The binder covered a patch of the RapZ C-terminal domain-containing protein from Saccharopolyspora shandongensis: the edge of a strand, a charged helix beside it, and nearby loops. The starting design, an 89-residue minibinder, paired its fourth strand with that edge. All structures and changes in binding described here were computed, not measured.

Target sequence: MSGEVIFPVVLEVLTWGYNRRNGPPPHDLSVNVRWIPNPYKQPDFHDLSGLDQPVQDWVFAQPGVAAWFESLLDLLGPIVAGAETSGQRLVTVAIGCQGGHDRSVSIAIKLAEAFERAGTRTHVKHLSFVRGPR

Starting binder sequence: MKKVKSFNLKFQKGASEEAKKIAKKLLKELKKELKDVEATEIDVVAEPDGFIAVNVFEEEPAYAYILTPEERKNPKLGVERIKEFLKER

Each design was compared with the best design so far, initially the starting one. Residues belong to the binder unless identified as the target's.

## Design 1: A62L

With A62L, predicted binding went down. Ala62, in the fourth strand, had shared backbone hydrogen bonding with target His126 and nestled against target His126 and Phe129. The variant could not be placed reliably on the target, suggesting that leucine was too bulky for this spot.

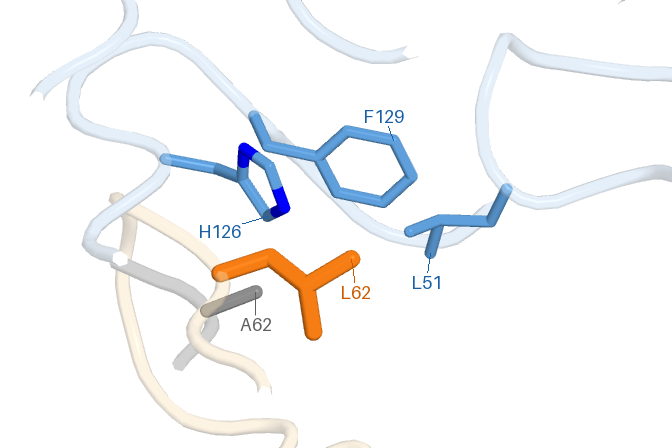
A62L laid onto the earlier pose, with the old side chain gray, the new one orange, and target Leu51, His126 and Phe129 blue. The close-ups each come from a single predicted structure, whose polar contacts are dashed; the text follows the consensus of the predictions, so the two can differ.

## Design 2: F57W

With F57W present, the binder's hold was predicted to loosen. Phe57, in the third strand, had rested against target Leu51, Phe129 and Arg131. Tryptophan left the binding position uncertain, perhaps because its larger ring did not fit among them.

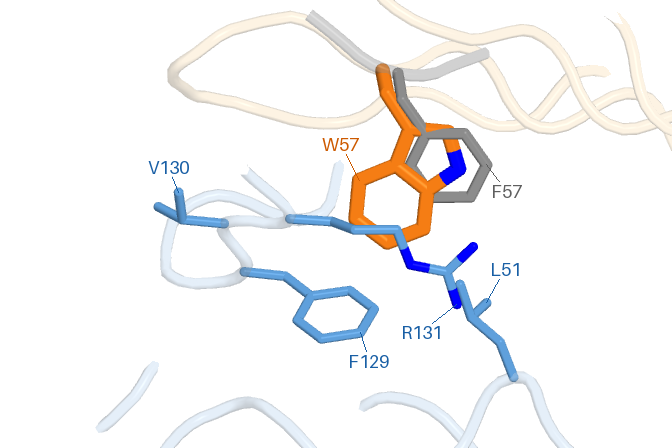
F57W with target Leu51, Phe129, Val130 and Arg131.

## Design 3: R81L

R81L, in the third helix, disfavored binding in the model. Arg81 had sat near target Arg121, so removing its positive charge might have relieved repulsion. Yet no dependable complex emerged, a result the contacts did not explain.

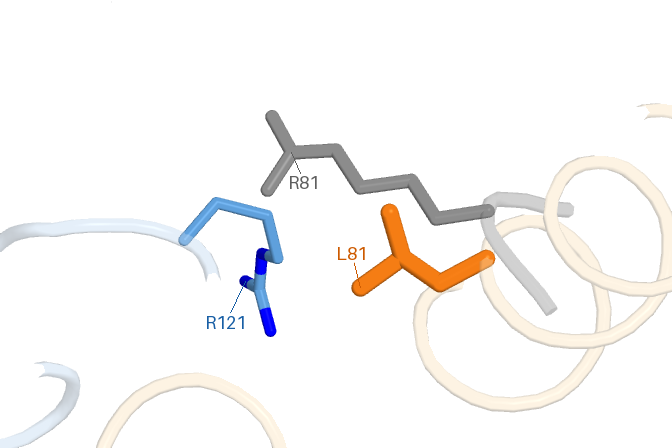
R81L with target Arg121.

## Design 4: F51L, Y65A, F85Y

F51L, Y65A and F85Y were evaluated together, and the prediction was unfavorable. Phe51, in the third strand, had lain against target Glu113 and Arg117, while Tyr65 and Phe85 met target His123. With all three aromatic side chains altered, the placement became uncertain, and no single mutation could be blamed.

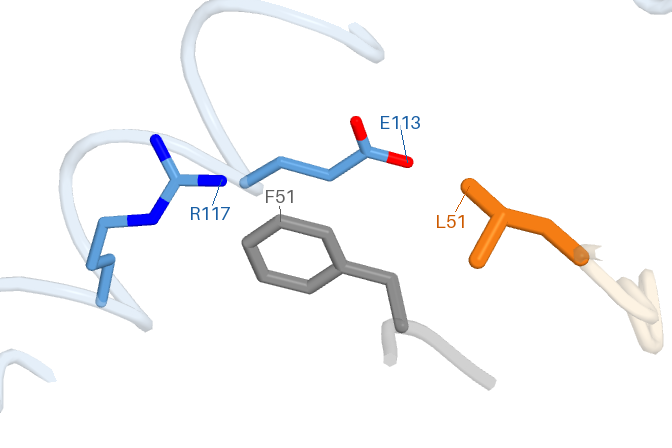
F51L laid onto the earlier pose, with target Glu113 and Arg117.

## Design 5: A64V

A64V was expected to compromise binding. Ala64, in the fourth strand, had touched target Val124 and hydrogen-bonded to it backbone to backbone. Valine usually suits strands, but no reliable arrangement was found. Its branched, wholly nonpolar side chain may have fitted these surroundings poorly.

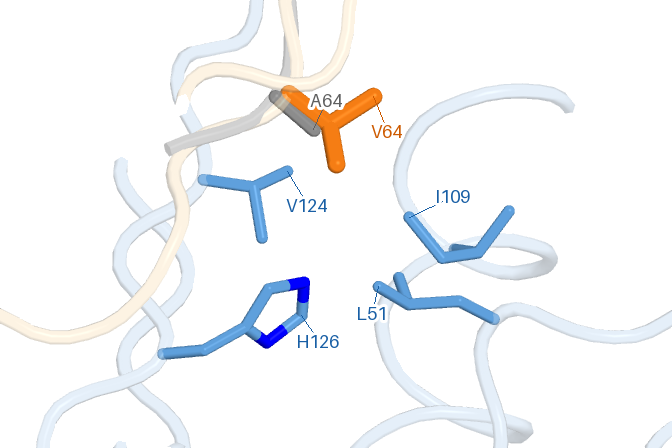
A64V laid onto the earlier pose, with target Leu51, Ile109, Val124 and His126.

## Design 6: Q12R, F51E, I66V

For Q12R, F51E and I66V together, predicted affinity pointed down. Gln12 had leaned on target Gln53 from a loop, while Phe51 and Ile66 covered the helix around target Glu113. The variant had no trustworthy placement. Reduced nonpolar cover on that helix was one possible cause.

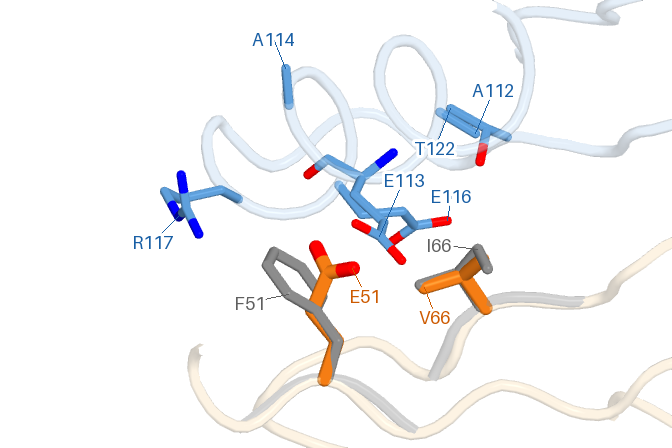
I66V and F51E laid onto the earlier pose, with target Glu113, Glu116, Arg117 and their neighbors.

## Design 7: P61A

With P61A, predicted binding went up sharply. Pro61, in the loop before the fourth strand, had only grazed target His126, whereas Ala61 formed a backbone hydrogen bond with target Phe129. Proline lacks an amide hydrogen and restricts the backbone, so replacing it probably let the strand pairing extend.

Elsewhere, Lys10 gained a salt bridge with target Asp52, and Gln12 hydrogen-bonded to the backbone of target Leu51 and Gln53, although Lys13 lost its bond to the latter. This became the best design so far, and later designs carried P61A.

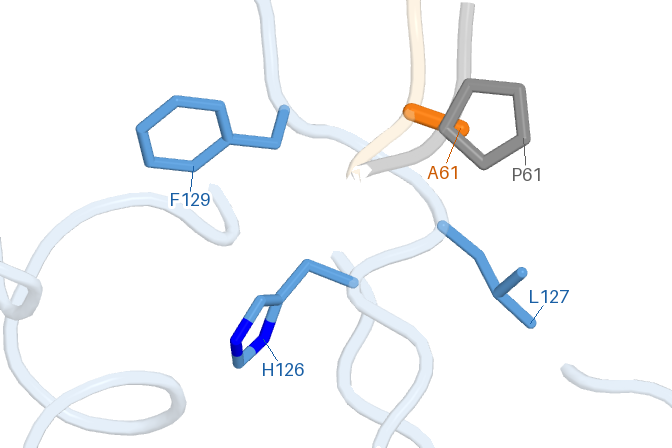
P61A with target His126, Leu127 and Phe129.

## Design 8: E59P

Once E59P was added, the modelled hold loosened. Both glutamate and proline merely brushed target Phe129 and Val130, but neighboring Glu60 lost its backbone hydrogen bond with target Phe129, possibly because the loop stiffened. The Asp49 salt bridge to target Arg117 also disappeared.

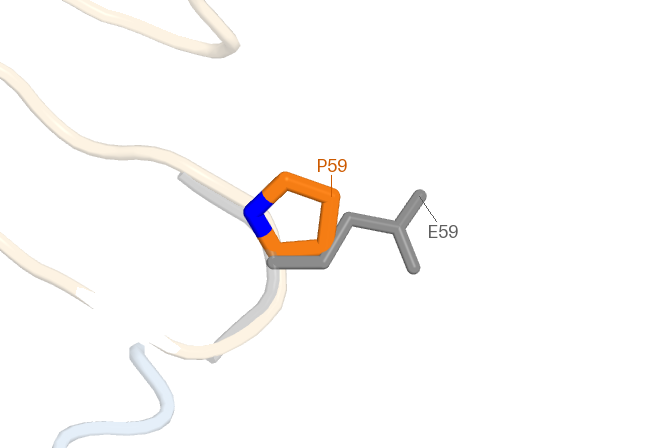
E59P, with no target residue close enough to be drawn.

## Design 9: Q12E

Q12E strongly disfavored predicted binding. Gln12 had hydrogen-bonded to the backbone of target Leu51 and Gln53, and Glu12 hardly reached either. Glutamine's amide can donate hydrogen bonds and a charged glutamate cannot, which may have mattered in this setting.

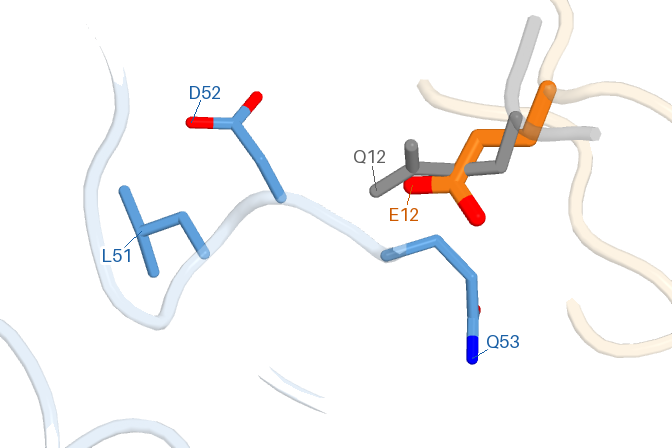
Q12E with target Leu51, Asp52 and Gln53.

## Design 10: Q12E, E47R, A64T

Q12E, E47R and A64T were assessed together, and the computed verdict was favorable. Glu47, in the second strand, had faced the like charge of target Glu113. Arg47 formed a salt bridge with it and hydrogen-bonded to target Gln53 and Gln56, despite lying near target Lys110. Thr64 kept the backbone pairing, touched target Ile109 and added a hydrogen bond to target His126. Threonine resembles valine in size, so its hydroxyl may have made the difference from design 5, though the surrounding sequence also differed.

Glu12 now hydrogen-bonded to the backbone of target Gln53, while sitting near negative target Asp52. Given its result alone, it may simply have been tolerated here. No mutation could be credited individually, and all three were carried forward in the new best design so far.

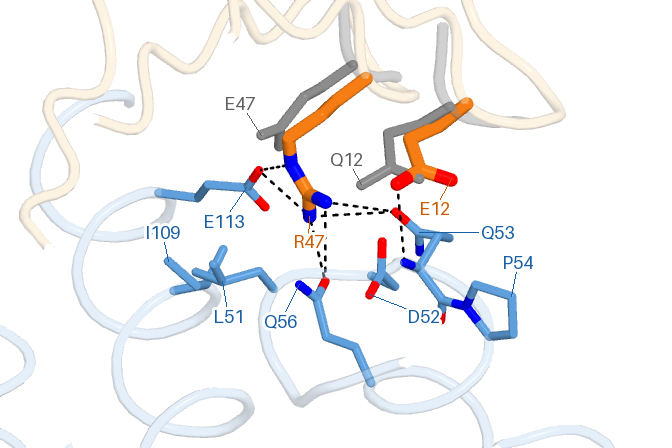
Q12E and E47R with target Asp52, Gln53, Gln56, Glu113 and their neighbors.

## Design 11: T40D, I42V, E59P

T40D, I42V and E59P together were expected to leave binding about unchanged. Positions 40 and 42, in the second strand, had lacked steady target contacts, and Asp40 only skimmed target Arg131. Pro59 again stayed at the margin. It may have cost less this time because the Glu60 backbone bond had already gone in design 10.

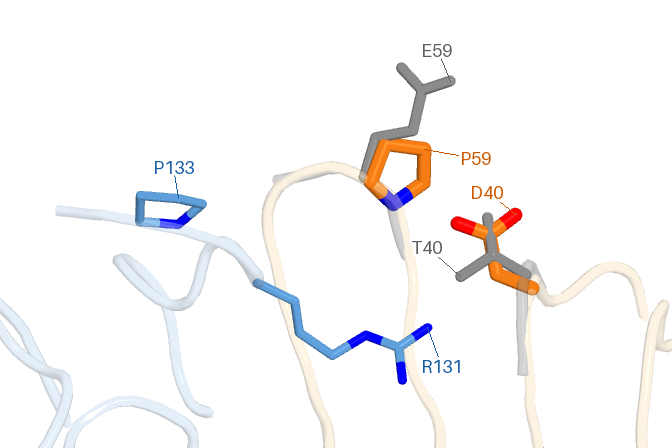
E59P and T40D with target Arg131 and Pro133.

## Design 12: P48A, F51E, F85L

For P48A, F51E and F85L, predicted affinity fell steeply. Ala48 largely gave up proline's contact with target Gln53, and Arg47 lost its hydrogen bond there. Leu85 retained target His123 but no longer reached target Lys125. Glu51 gained a salt bridge with target Arg117, which apparently could not offset the combined losses.

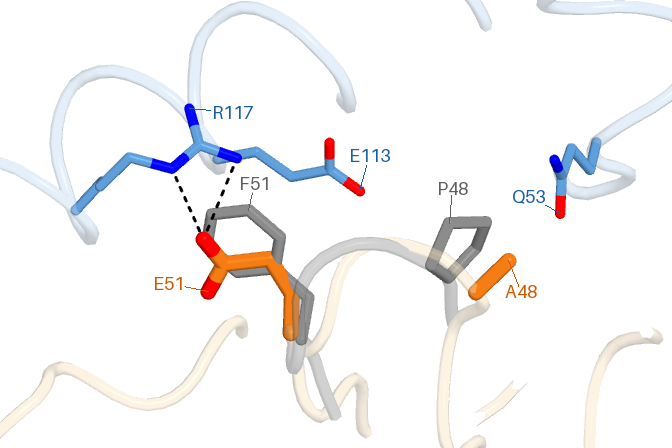
F51E and P48A with target Gln53, Glu113 and Arg117.

## Design 13: E12Q, Y65A, E88R

Under E12Q, Y65A and E88R, computed binding declined. The restored Gln12 touched target Gln53 without hydrogen bonding to it. Ala65 lost tyrosine's contact with target His123, although Arg88 now reached that residue from the third helix. The backbone bond between Ala61 and target Phe129 also vanished, perhaps outweighing new salt bridges elsewhere.

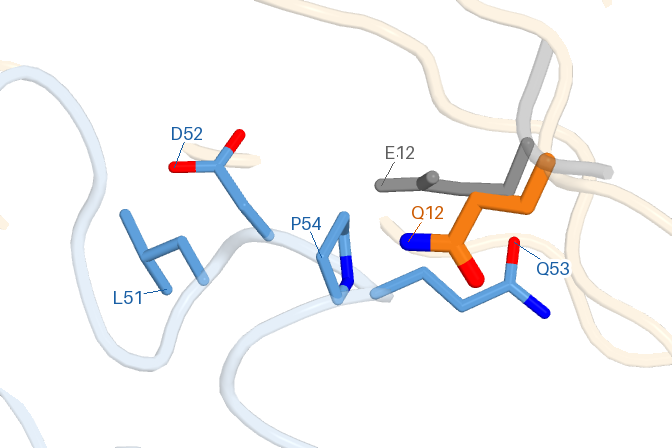
E12Q with target Leu51, Asp52, Gln53 and Pro54.

## Design 14: E41Y, R47V, I66Y

With E41Y, R47V and I66Y present, the hold was predicted to loosen greatly. Val47 lost arginine's salt bridge to target Glu113 and its hydrogen bonds to target Gln53 and Gln56. Tyr66 met the same helix residues as isoleucine, and Tyr41 touched target Gly132. The whole binder shifted, plausibly from losing the arginine anchor, adding bulk at position 66, or both.

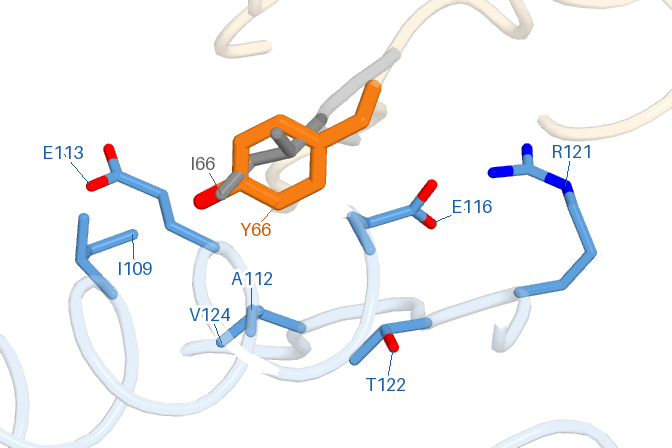
I66Y with target Ala112, Glu113, Glu116 and their neighbors.

## Design 15: F51Y, E58P, I66V

F51Y, E58P and I66V jointly disfavored modelled binding. Tyr51 kept phenylalanine's contacts, reached target Glu116 and hydrogen-bonded to target Arg117. Val66 retained isoleucine's partners, and loop position 58 stayed clear of the target. These contacts did not account for the decline.

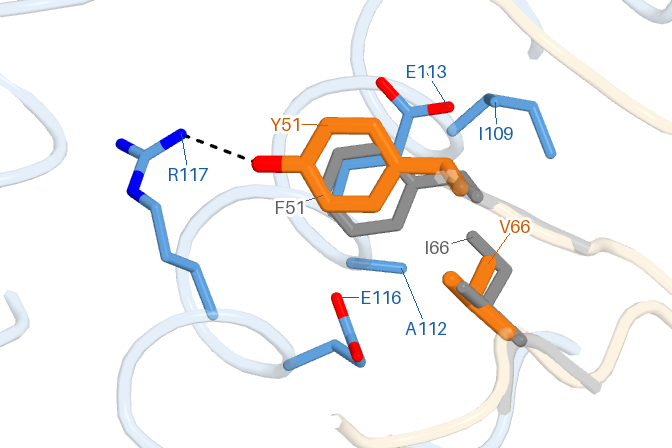
I66V and F51Y with target Ile109, Ala112, Glu113, Glu116 and Arg117.

## Design 16: T40D

T40D was evaluated alone, and the prediction was neutral. Neither threonine nor aspartate made steady contact with the target, so the added charge probably had little to act on. The mutation was not kept.

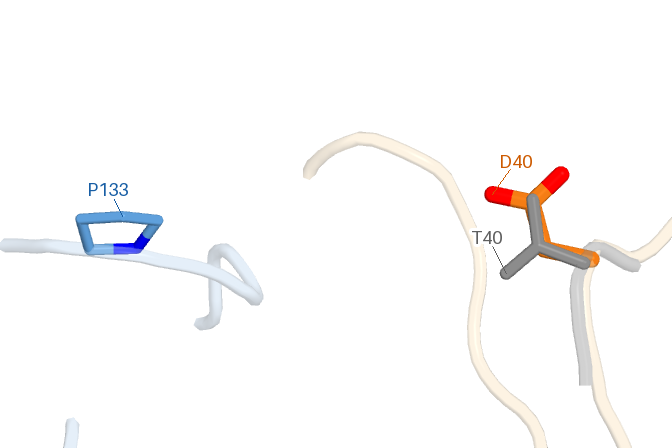
T40D with target Pro133.

## Design 17: D49P, F51M, F85W

D49P, F51M and F85W were expected to compromise binding severely. Loop position 49 remained peripheral. Met51 touched target Glu113 but lost target Arg117, while Trp85 hydrogen-bonded to target His123 but lost target Lys125. Glu12 and Arg47 also gave up their hydrogen bonds to target Gln53, suggesting a disturbance that spread across the interface.

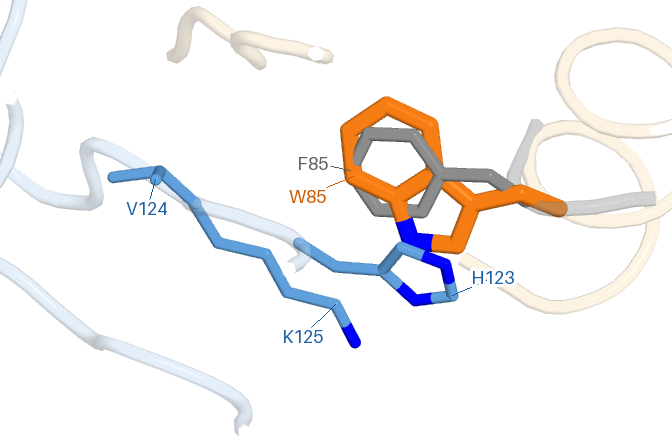
F85W with target His123, Val124 and Lys125.

## Design 18: K2P

For K2P, predicted affinity stayed roughly flat. Position 2, in the loop at the start of the chain, had no lasting target contact as either lysine or proline, consistent with the lack of effect. It was not retained.

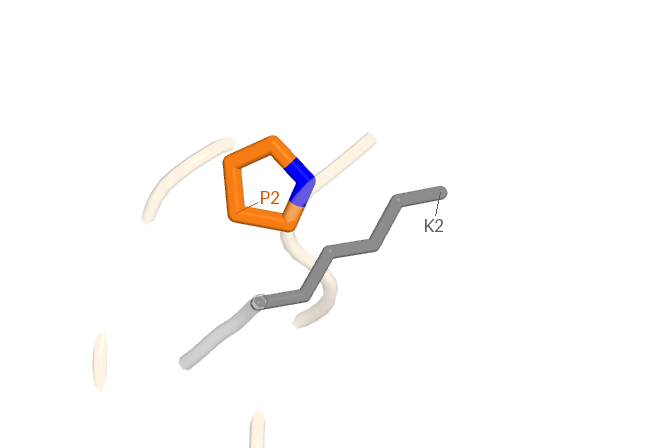
K2P, with no target residue near enough to be drawn.

## Design 19: T64M, I66N, L67K

With T64M, I66N and L67K, predicted binding dropped sharply. Thr64 had hydrogen-bonded to target Val124 and His126, Ile66 had covered target Ala112, Glu113 and Glu116, and Leu67 had lightly touched the last of these. No reliable complex was obtained. Methionine's length and lack of a hydroxyl, or asparagine's polarity, may have unsettled the fourth strand.

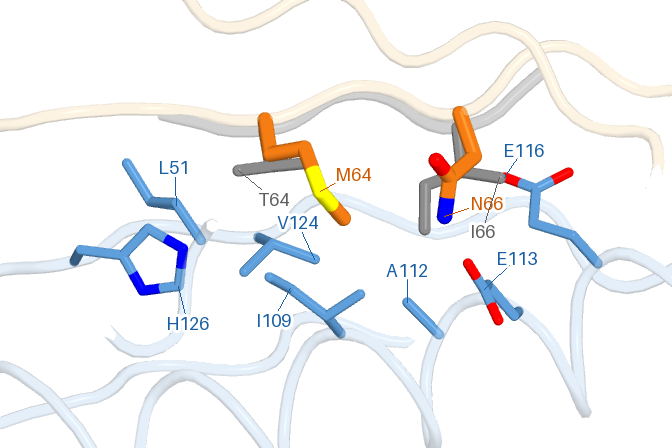
T64M and I66N with target Ile109, Glu113, Val124, His126 and their neighbors.

## What the predictions favor

The best overall was design 10, carrying Q12E, E47R, P61A and A64T. It was predicted to bind far better than the starting design, with a confidently modelled interface.

Final binder sequence: MKKVKSFNLKFEKGASEEAKKIAKKLLKELKKELKDVEATEIDVVARPDGFIAVNVFEEEAAYTYILTPEERKNPKLGVERIKEFLKER

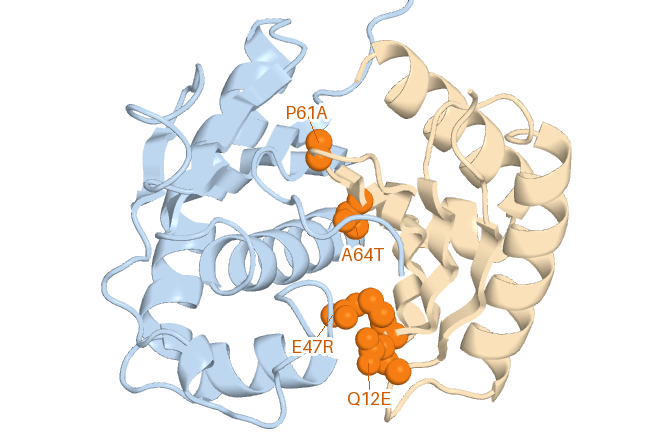
The final complex, with the target pale blue, the binder pale orange, and side chains that differ from the start as orange spheres.

The predictions favored backbone pairing with target Val124, His126 and Phe129, supported by alanine at binder positions 61 and 62 and threonine at 64. Replacing Pro61 gave the only gain traceable to a single mutation. Arginine at 47 appeared to suit target Glu113, Gln53 and Gln56, while the preference at position 12 depended on its surroundings.

Around this core, the predictions favored keeping Phe57 against target Leu51 and Phe129, Phe51 and Ile66 on the target helix, Tyr65 and Phe85 at target His123, Pro48 at target Gln53, and Arg81 beside target Arg121. Most of these were changed only in combinations, so their individual worth remained uncertain. Positions 2 and 40 tolerated the substitutions tried. The predictions argued against larger side chains at 57 and 62, purely nonpolar replacements at 64, and trading established contacts for an isolated new salt bridge or hydrogen bond.